User: The target is a UPF0147 family protein from Candidatus Naiadarchaeales, possibly one domain of it. Its sequence: MAAKIKVNLINPKVNEIINSLSELIYDQNATQIIRNGALKITNALSNGNGSIEKRKNIALQVLEEMVSDNNLDMRTRTILFSTITLVESLSAE
The starting design is a nanobody: DVQLQASGGGSVQAGGSLRLSCVASQNIFIGYLGGWYRQVPGSQRERVALIGSGDTAYAGSVEGRFTISRDNAKNSIYLQMNNLKPEDSAVYYCRARRSGDYWGQGTQVTVSS

Co-folded model of the target and the binder:
């Protein structure tokens, strides 16, 4: 896993989000779909092009796709919904 | 062939409350991601609130003031909006999503100072 993805010194809230998603990445029960989604969100927020608003919207699109899968276990679903709230709170400032 | 009917909008003074309802023509909110979105003319549609099986998420601008809920027996989701502000004025759309993606027709909310 790339250490570059976990370090975003510009926005501490982004680091909090990435840390929450890393729980899913390293969870023995997480599916590959969940791991891939978490990595895509992490990349959008850390390494994406464009404004924070654009990158936030990309992350939210991926999160909405992930939570629309009714086969998620309860813990994963709760983490993803909490993550949506955190990403929604991101601002340009 | 699935239709969502949104209602409950209206005009209200700042600080007031409204409750939006979205009724589906079929029992689809079980197993679907439900949501409310809003749009001001000239802007992109904004996510307001989402509801899954037992989890919810909110836009930061409405957290603590709005509550999304589901009543599967009535094929409905709701949005309770408290402490309304003029910037909450918009057309509010409900949505149900899983393999299909269904939208309601919208209901206007107008909050005046």
């Amino acid at each position: 896993m790339a250490a570059k993805i976990k370090v975003n010194l510009i926005n501490p809230k982004v680091n909090e989000i990435i840390n929450s998603l890393s729980e899913l990445i390293y969870d023995q029960n997480a599916t590959q779909i969940i791991r891939n989604g978490a990595l895509k969100i992490t990349n959008a927020l850390s390494n994406g092009n464009g404004s924070i608003e654009k990158r936030k919207n990309i992350a939210l699109q991926v999160l909405e796709e992930m939570v629309s899968d009714n086969n998620l276990d309860m813990r994963t679903r709760t983490i993803l919904f909490s993550t949506i709230t955190l990403v929604e709170s991101l601002s340009a400032e | 062939d699935v239709q969502l009917q949104a209602s409950g909008g209206g005009s209200v003074q700042a600080g007031g409350s409204l409750r939006l309802s979205c009724v589906a023509s079929q029992n689809i909110f079980i197993g679907y991601l439900g949501g409310w979105y809003r749009q001001v003319p000239g802007s992109q549609r904004e996510r307001v609130a989402l509801i899954g099986s037992g989890d919810t998420a909110y836009a930061g601008s409405v957290e603590g003031r709005f509550t999304i809920s589901r009543d599967n027996a009535k094929n409905s989701i709701y949005l309770q909006m408290n402490n309304l502000k003029p910037e909450d004025s918009a057309v509010y759309y409900c949505r149900a999503r899983r393999s299909g993606d269904y939208w309601g027709q919208g209901t206007q909310v107008t909050v005046s100072s």
All structures and effects discussed here come from computer models and scoring of the modelled interface; none has been measured in an experiment. Round one is R97K, in CDR3, counting residues straight along the chain. What does it do?

Model: By the model, R97K leaves binding about as likely as before, so the starting design remains the current lead. The binder's Arg97 forms salt bridges with Glu64 and Glu65 on a target helix. Lys97 keeps only the one with Glu65, though it also packs against the target's Ser68, and the binder's Ser53 now packs on the target's Arg77. A likely reason for the tie is that lysine preserves the positive charge that this acidic patch can use.

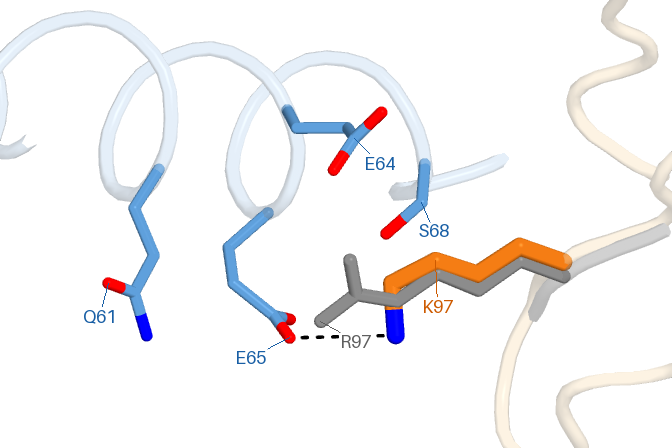
R97K in close-up, with the old side chain in gray, the new one in orange and the target's Gln61, Glu64, Glu65 and Ser68 in blue. Only one of the repeated predictions is pictured each time, with dashes for its possible hydrogen bonds; the text follows the consensus of the predictions, so the two can differ.

User: Round two is G52Y, in CDR2, again on the starting design. How does it fare?

Model: It outperforms the lead in silico and becomes the current lead. Gly52 has no side chain and makes only slight contact with the target's Phe81. Tyr52 packs against both Phe81 and Arg77 of the target. The gain probably reflects the aromatic ring, which offers a broad surface to a spot where glycine offers almost none.

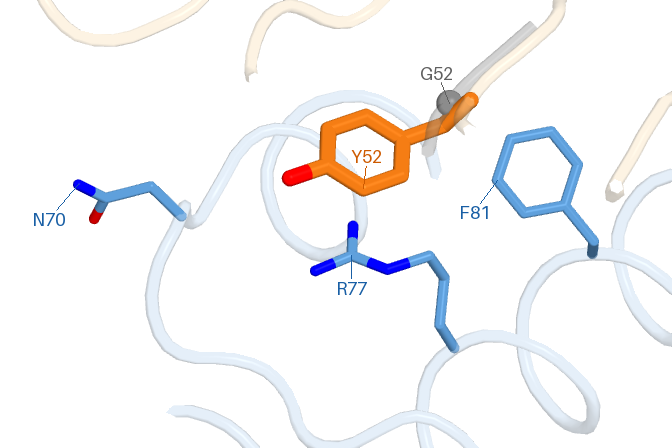
G52Y in close-up, with the target's Asn70, Arg77 and Phe81.

User: Now A57G, also in CDR2, made on the design with Tyr52. What happens?

Model: This one is computed to be strongly unfavorable, and the lead stays as it was. Ala57 sits against the target's Phe81 and Ile84, two hydrophobic residues. With Gly57, the model no longer settles on a reliable placement of the binder, so there are no new contacts to compare. Glycine removes a small nonpolar side chain and makes the backbone more flexible, and either could contribute.

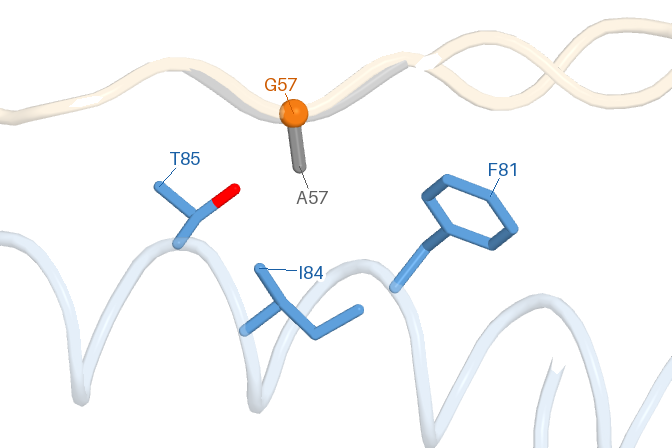
A57G, laid onto the earlier design's pose, with the target's Phe81, Ile84 and Thr85.

User: Round four is G54P, at a CDR2 position with no steady target contact. Does that matter to the model?

Model: Yes: the design with Pro54 is more likely to bind, by the model, and takes over as the current lead. Pro54 itself makes no steady contact either. The change shows up next door, where the binder's Asp55 now hydrogen-bonds to the target's Thr78 and packs against it. Proline is more rigid than glycine, so it may help hold the loop in a useful shape, though that is an inference.

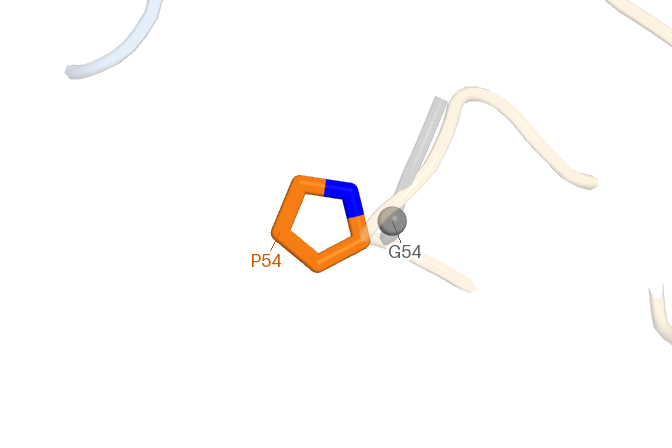
G54P in close-up, where no target residue is close enough to be drawn.

User: Then D55N, right beside it. What does the replacement do?

Model: It is computed to be favorable, and Asn55 is carried forward in the lead. Asp55 hydrogen-bonds to the target's Thr78 and packs on Thr78 and Phe81. Asn55 keeps the hydrogen bond and the packing on Phe81, but no longer packs on Thr78. Asparagine is similar in size but uncharged, and losing a negative charge may suit a target surface that presents several glutamates.

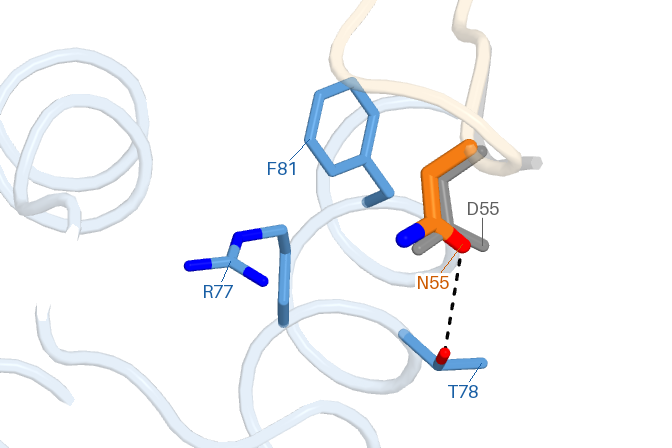
D55N in close-up, with the target's Arg77, Thr78 and Phe81.

User: Round six is T56K, the next residue along CDR2. How does Lys56 compare?

Model: Lys56 outperforms Thr56 in silico, so it joins the current lead. The contacts do not show why. Both side chains only graze the target's Phe81 and Thr85, and no salt bridge appears with the lysine. The gain is best taken as a computed result without a visible cause.

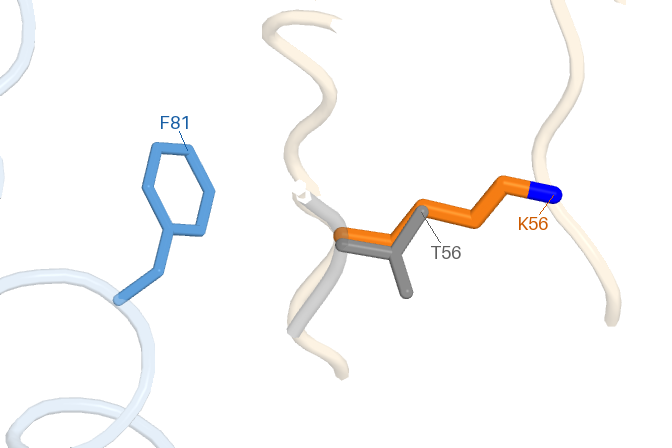
T56K in close-up, with the target's Phe81.

User: R97K comes up again, this time on a lead with a rebuilt CDR2. Is the answer different?

Model: No, the two are still level in the predictions, and Arg97 stays. In this lead, Arg97 has salt bridges with the target's Glu64 and Glu65 and packs on Glu65 and Ser68. Lys97 retains the salt bridge with Glu65 and the packing on Ser68. Elsewhere, the hydrogen bond from the backbone of the binder's Gly60 to the target's Glu88 disappears. As before, the shared positive charge could explain why so little changes overall.

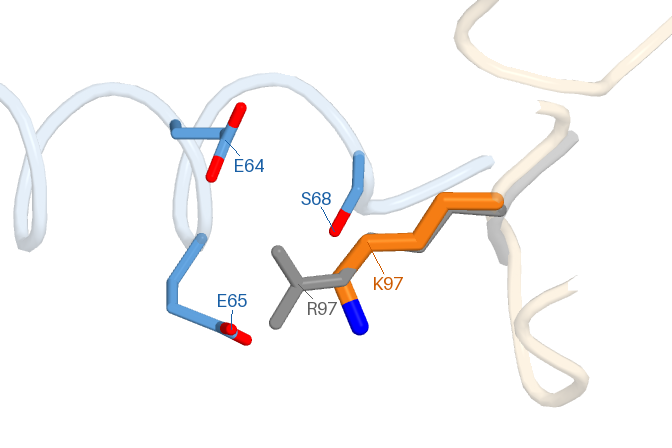
R97K on the later lead, with the target's Glu64, Glu65 and Ser68.

User: Round eight is Y52Q, at the position that earlier went from glycine to tyrosine. What does glutamine do there?

Model: It underperforms the lead by a wide margin in silico, so Tyr52 stays. Gln52 still packs on the target's Arg77 and Phe81, as the tyrosine does. The visible losses are in CDR3: Arg97 gives up its salt bridges with the target's Glu64 and Glu65, and the binder's Arg98 no longer packs on Asn70. Glutamine is polar and lacks an aromatic ring, which may make it a weaker anchor against Phe81.

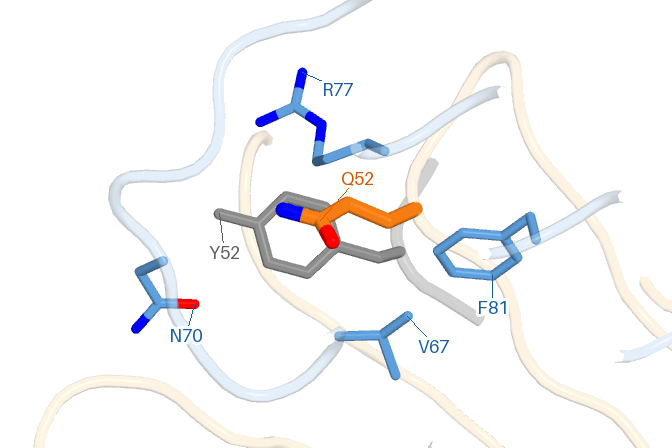
Y52Q in close-up, with the target's Val67, Asn70, Arg77 and Phe81.

User: And Y52K, at the same position?

Model: Y52K is less likely to bind, by the model, and is not carried forward. There are gains on paper: the Lys52 side chain hydrogen-bonds to the backbone of the target's Val67 and Asp69, and the binder's Asn55 hydrogen-bonds to Arg77. Lys52 also keeps the packing on Arg77 and Phe81. Against that, it brings a positive charge close to the target's Arg77, and the binder's Leu50 stops packing on Phe81. Losing the aromatic ring again seems a plausible cost that the new hydrogen bonds do not repay.

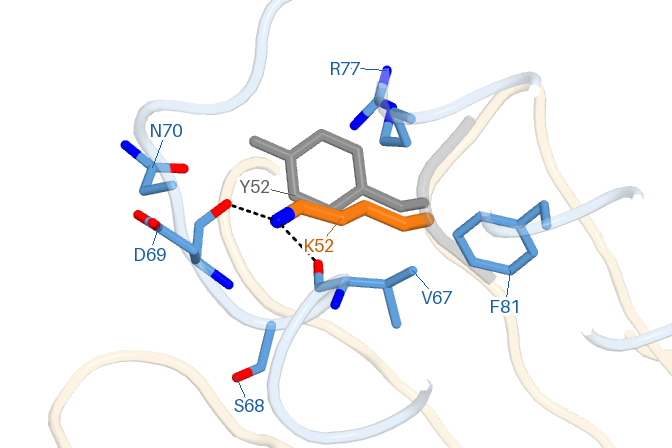
Y52K in close-up, with the target's Val67, Ser68, Asp69, Asn70, Arg77 and Phe81.

User: Round ten moves to CDR1 with G31R. What comes of a long, charged side chain there?

Model: Nothing much: the predictions put it level with the lead, which does not change. Gly31 only brushes the target's Asn70, and Arg31 finds no steady contact at all. A positive charge probably brings little when it has no acidic partner within reach.

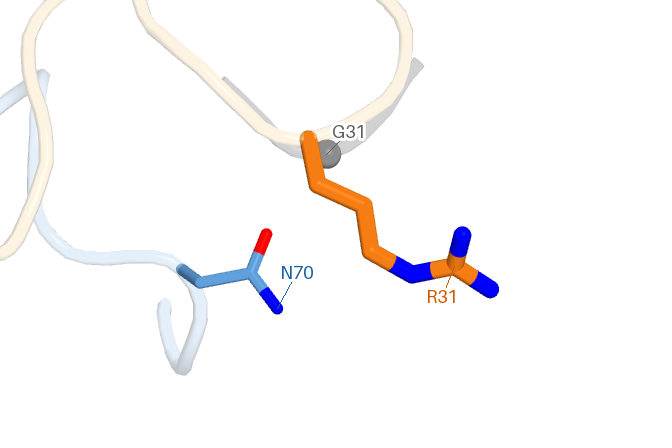
G31R in close-up, with the target's Asn70.

User: Next is Y58K, in CDR2, where Tyr58 lies near the target's Glu88. Does lysine pair with that glutamate?

Model: It does not, and the replacement is computed to be highly unfavorable; Tyr58 stays. Tyr58 touches Glu88 only lightly, while Lys58 has no steady target contact. The whole binder shifts. Its Arg47 now packs on the target's Leu60 and its Leu50 on Ile84, but Leu50 loses Phe81, and Leu33 loses Val67 and Ser68. The aromatic ring of Tyr58 may therefore matter more for how the binder settles than for its own contact.

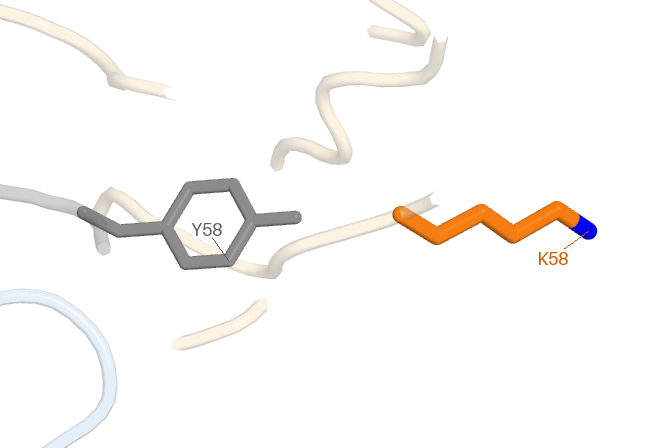
Y58K, with the old binder laid onto the new pose and no target residue close enough to be drawn.

User: Round twelve is K56Y, replacing the lysine that came in at round six. Which side chain does the model prefer?

Model: Neither: they come out about equal, and Lys56 remains in the lead. Tyr56, like Lys56, just grazes the target's Phe81 and Thr85. Since an uncharged tyrosine does as well, lysine's positive charge is probably not essential here. Both side chains are larger than the original threonine, but the contacts do not show that size is what helps.

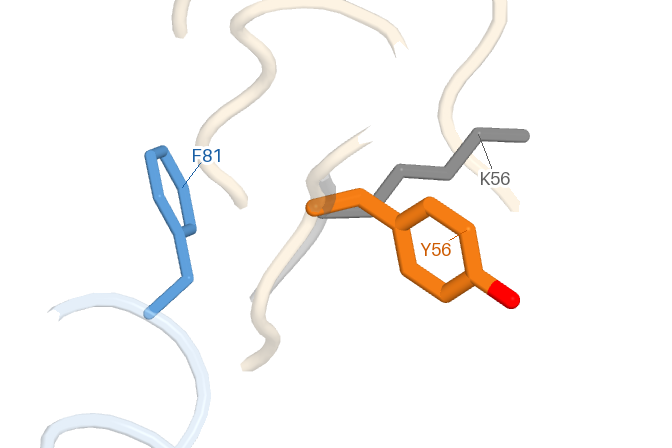
K56Y in close-up, with the target's Phe81.

User: The next round makes two replacements together, Y32N + R98G, one in CDR1 and one in CDR3. How does the pair do?

Model: The pair outperforms the lead in silico and becomes the current lead. Tyr32 has no steady target contact, whereas Asn32 lightly touches the target's Asn70. Arg98 packs on Asn70, while Gly98 only skims Asn70 and Ser68. Direct contact is thus hardly richer than before, and the contacts do not account for the gain. Because the two were made together, neither can be given the credit.

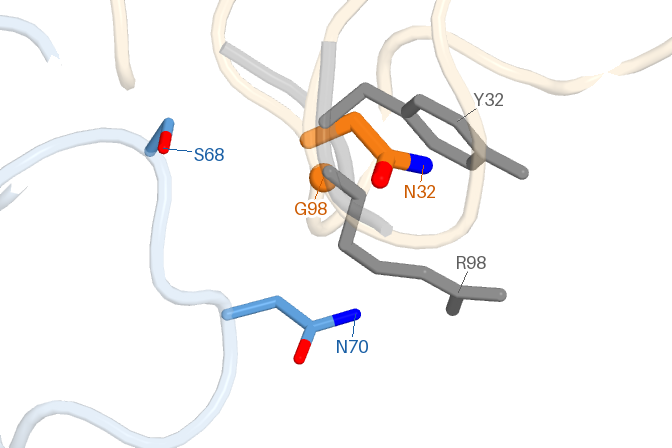
Y32N + R98G in close-up, with the target's Ser68 and Asn70.

User: Round fourteen returns to position 57 with A57T, on that new lead. What does threonine bring?

Model: It brings an extra hydrogen bond, to the target's Thr85, yet A57T is computed to be unfavorable and Ala57 stays. Thr57 even keeps the packing on the target's Phe81 and Ile84. Threonine is bulkier and more polar than alanine, which may fit this hydrophobic spot less well.

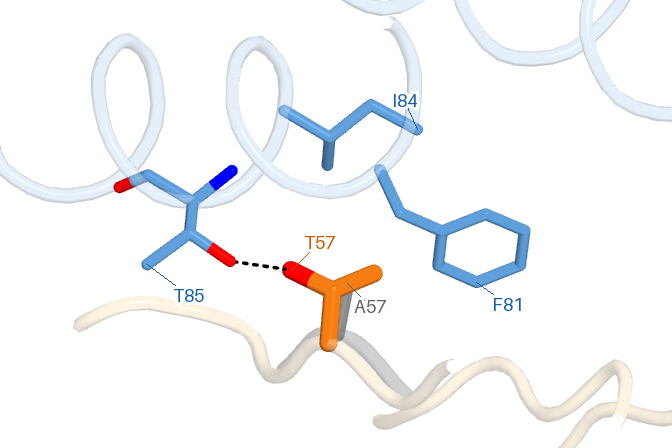
A57T in close-up, with the target's Phe81, Ile84 and Thr85.

User: Then Y52D. Could a negative charge work better beside the target's Arg77?

Model: By the model it is less likely to bind than the lead, so Tyr52 holds its place. Asp52 does form a salt bridge with Arg77, and it still packs on Arg77 and Phe81. Even so, the new charge pair does not seem to make up for the missing aromatic ring, the one feature that glycine, glutamine, lysine and aspartate all lack here.

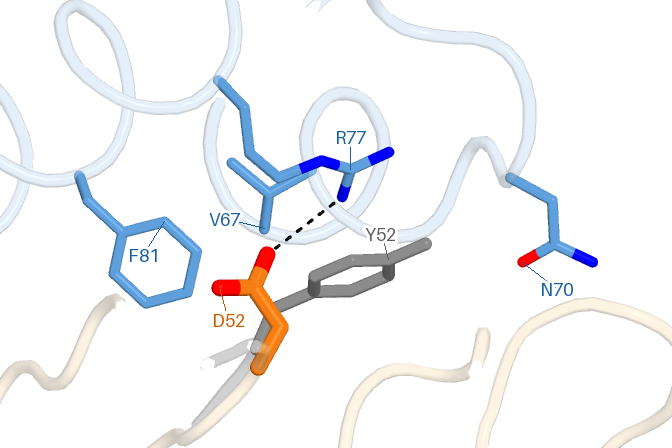
Y52D in close-up, with the target's Val67, Asn70, Arg77 and Phe81.

User: Round sixteen is Y58Q. Does an uncharged side chain do better than lysine at that position?

Model: It too underperforms badly in silico, and the lead is unchanged. Tyr58 has only its light touch on the target's Glu88, but with Gln58 the model cannot place the binder with confidence. Lysine and glutamine differ in charge, yet both lack the aromatic ring, so the ring is the likelier thing to be missed.

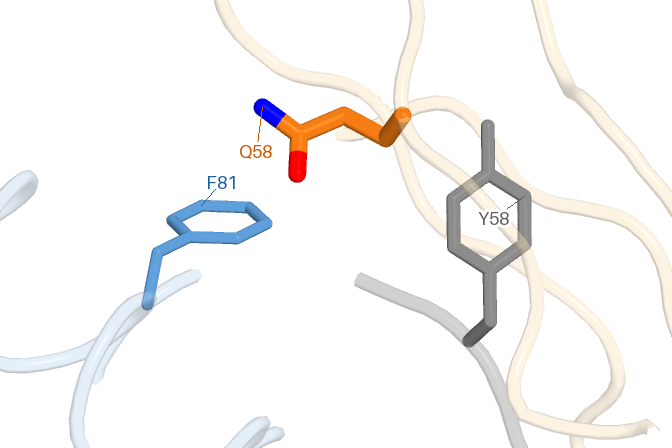
Y58Q, laid onto the earlier design's pose, with the target's Phe81.

User: Which design stands at the end, and how does it compare with the start?

Model: The lead from round thirteen, which carries G52Y, G54P, D55N, T56K, Y32N and R98G. It is computed to be far more favorable than the starting design, with a confidently predicted interface. The final sequence: DVQLQASGGGSVQAGGSLRLSCVASQNIFIGNLGGWYRQVPGSQRERVALIYSPNKAYAGSVEGRFTISRDNAKNSIYLQMNNLKPEDSAVYYCRARGSGDYWGQGTQVTVSS

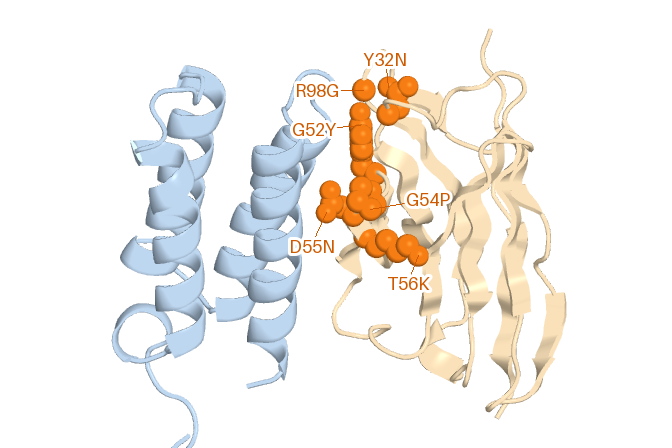
The whole final complex, with the target in pale blue, the binder in pale orange and the side chains that differ from the start as orange spheres.

User: So what does this target want from a binder?

Model: The predictions favor a hydrophobic center flanked by positive charge. At the center is the target's Phe81, met by the binder's Leu33, Leu50, Tyr52, Asn55 and Ala57. Position 52 calls for an aromatic side chain: tyrosine beats glycine, glutamine, lysine and aspartate, even when the charged ones gain polar contacts. Position 57 wants something small and nonpolar, since both glycine and threonine lose to alanine.

Around that center, the target's Glu64, Glu65 and Glu88 suit basic residues. Arg47 and Arg95 form salt bridges there, though neither was varied. At position 97, arginine and lysine are predicted to do equally well, so the positive charge seems to matter more than the exact side chain.

Some positions matter without much contact. Tyr58 is best left alone, as lysine and glutamine are both heavily penalized. Proline at 54 and asparagine at 55 are favored over the original glycine and aspartate. At 56, lysine is preferred to threonine and tyrosine matches lysine, for reasons the contacts leave open. Asn32 and Gly98 help as a pair, with their separate shares unknown, and arginine at 31 adds nothing.

What to avoid, then, is giving up the aromatic rings at 52 and 58, or trading a good hydrophobic fit for one more hydrogen bond or salt bridge. In these predictions, an added polar contact does not by itself make a better design.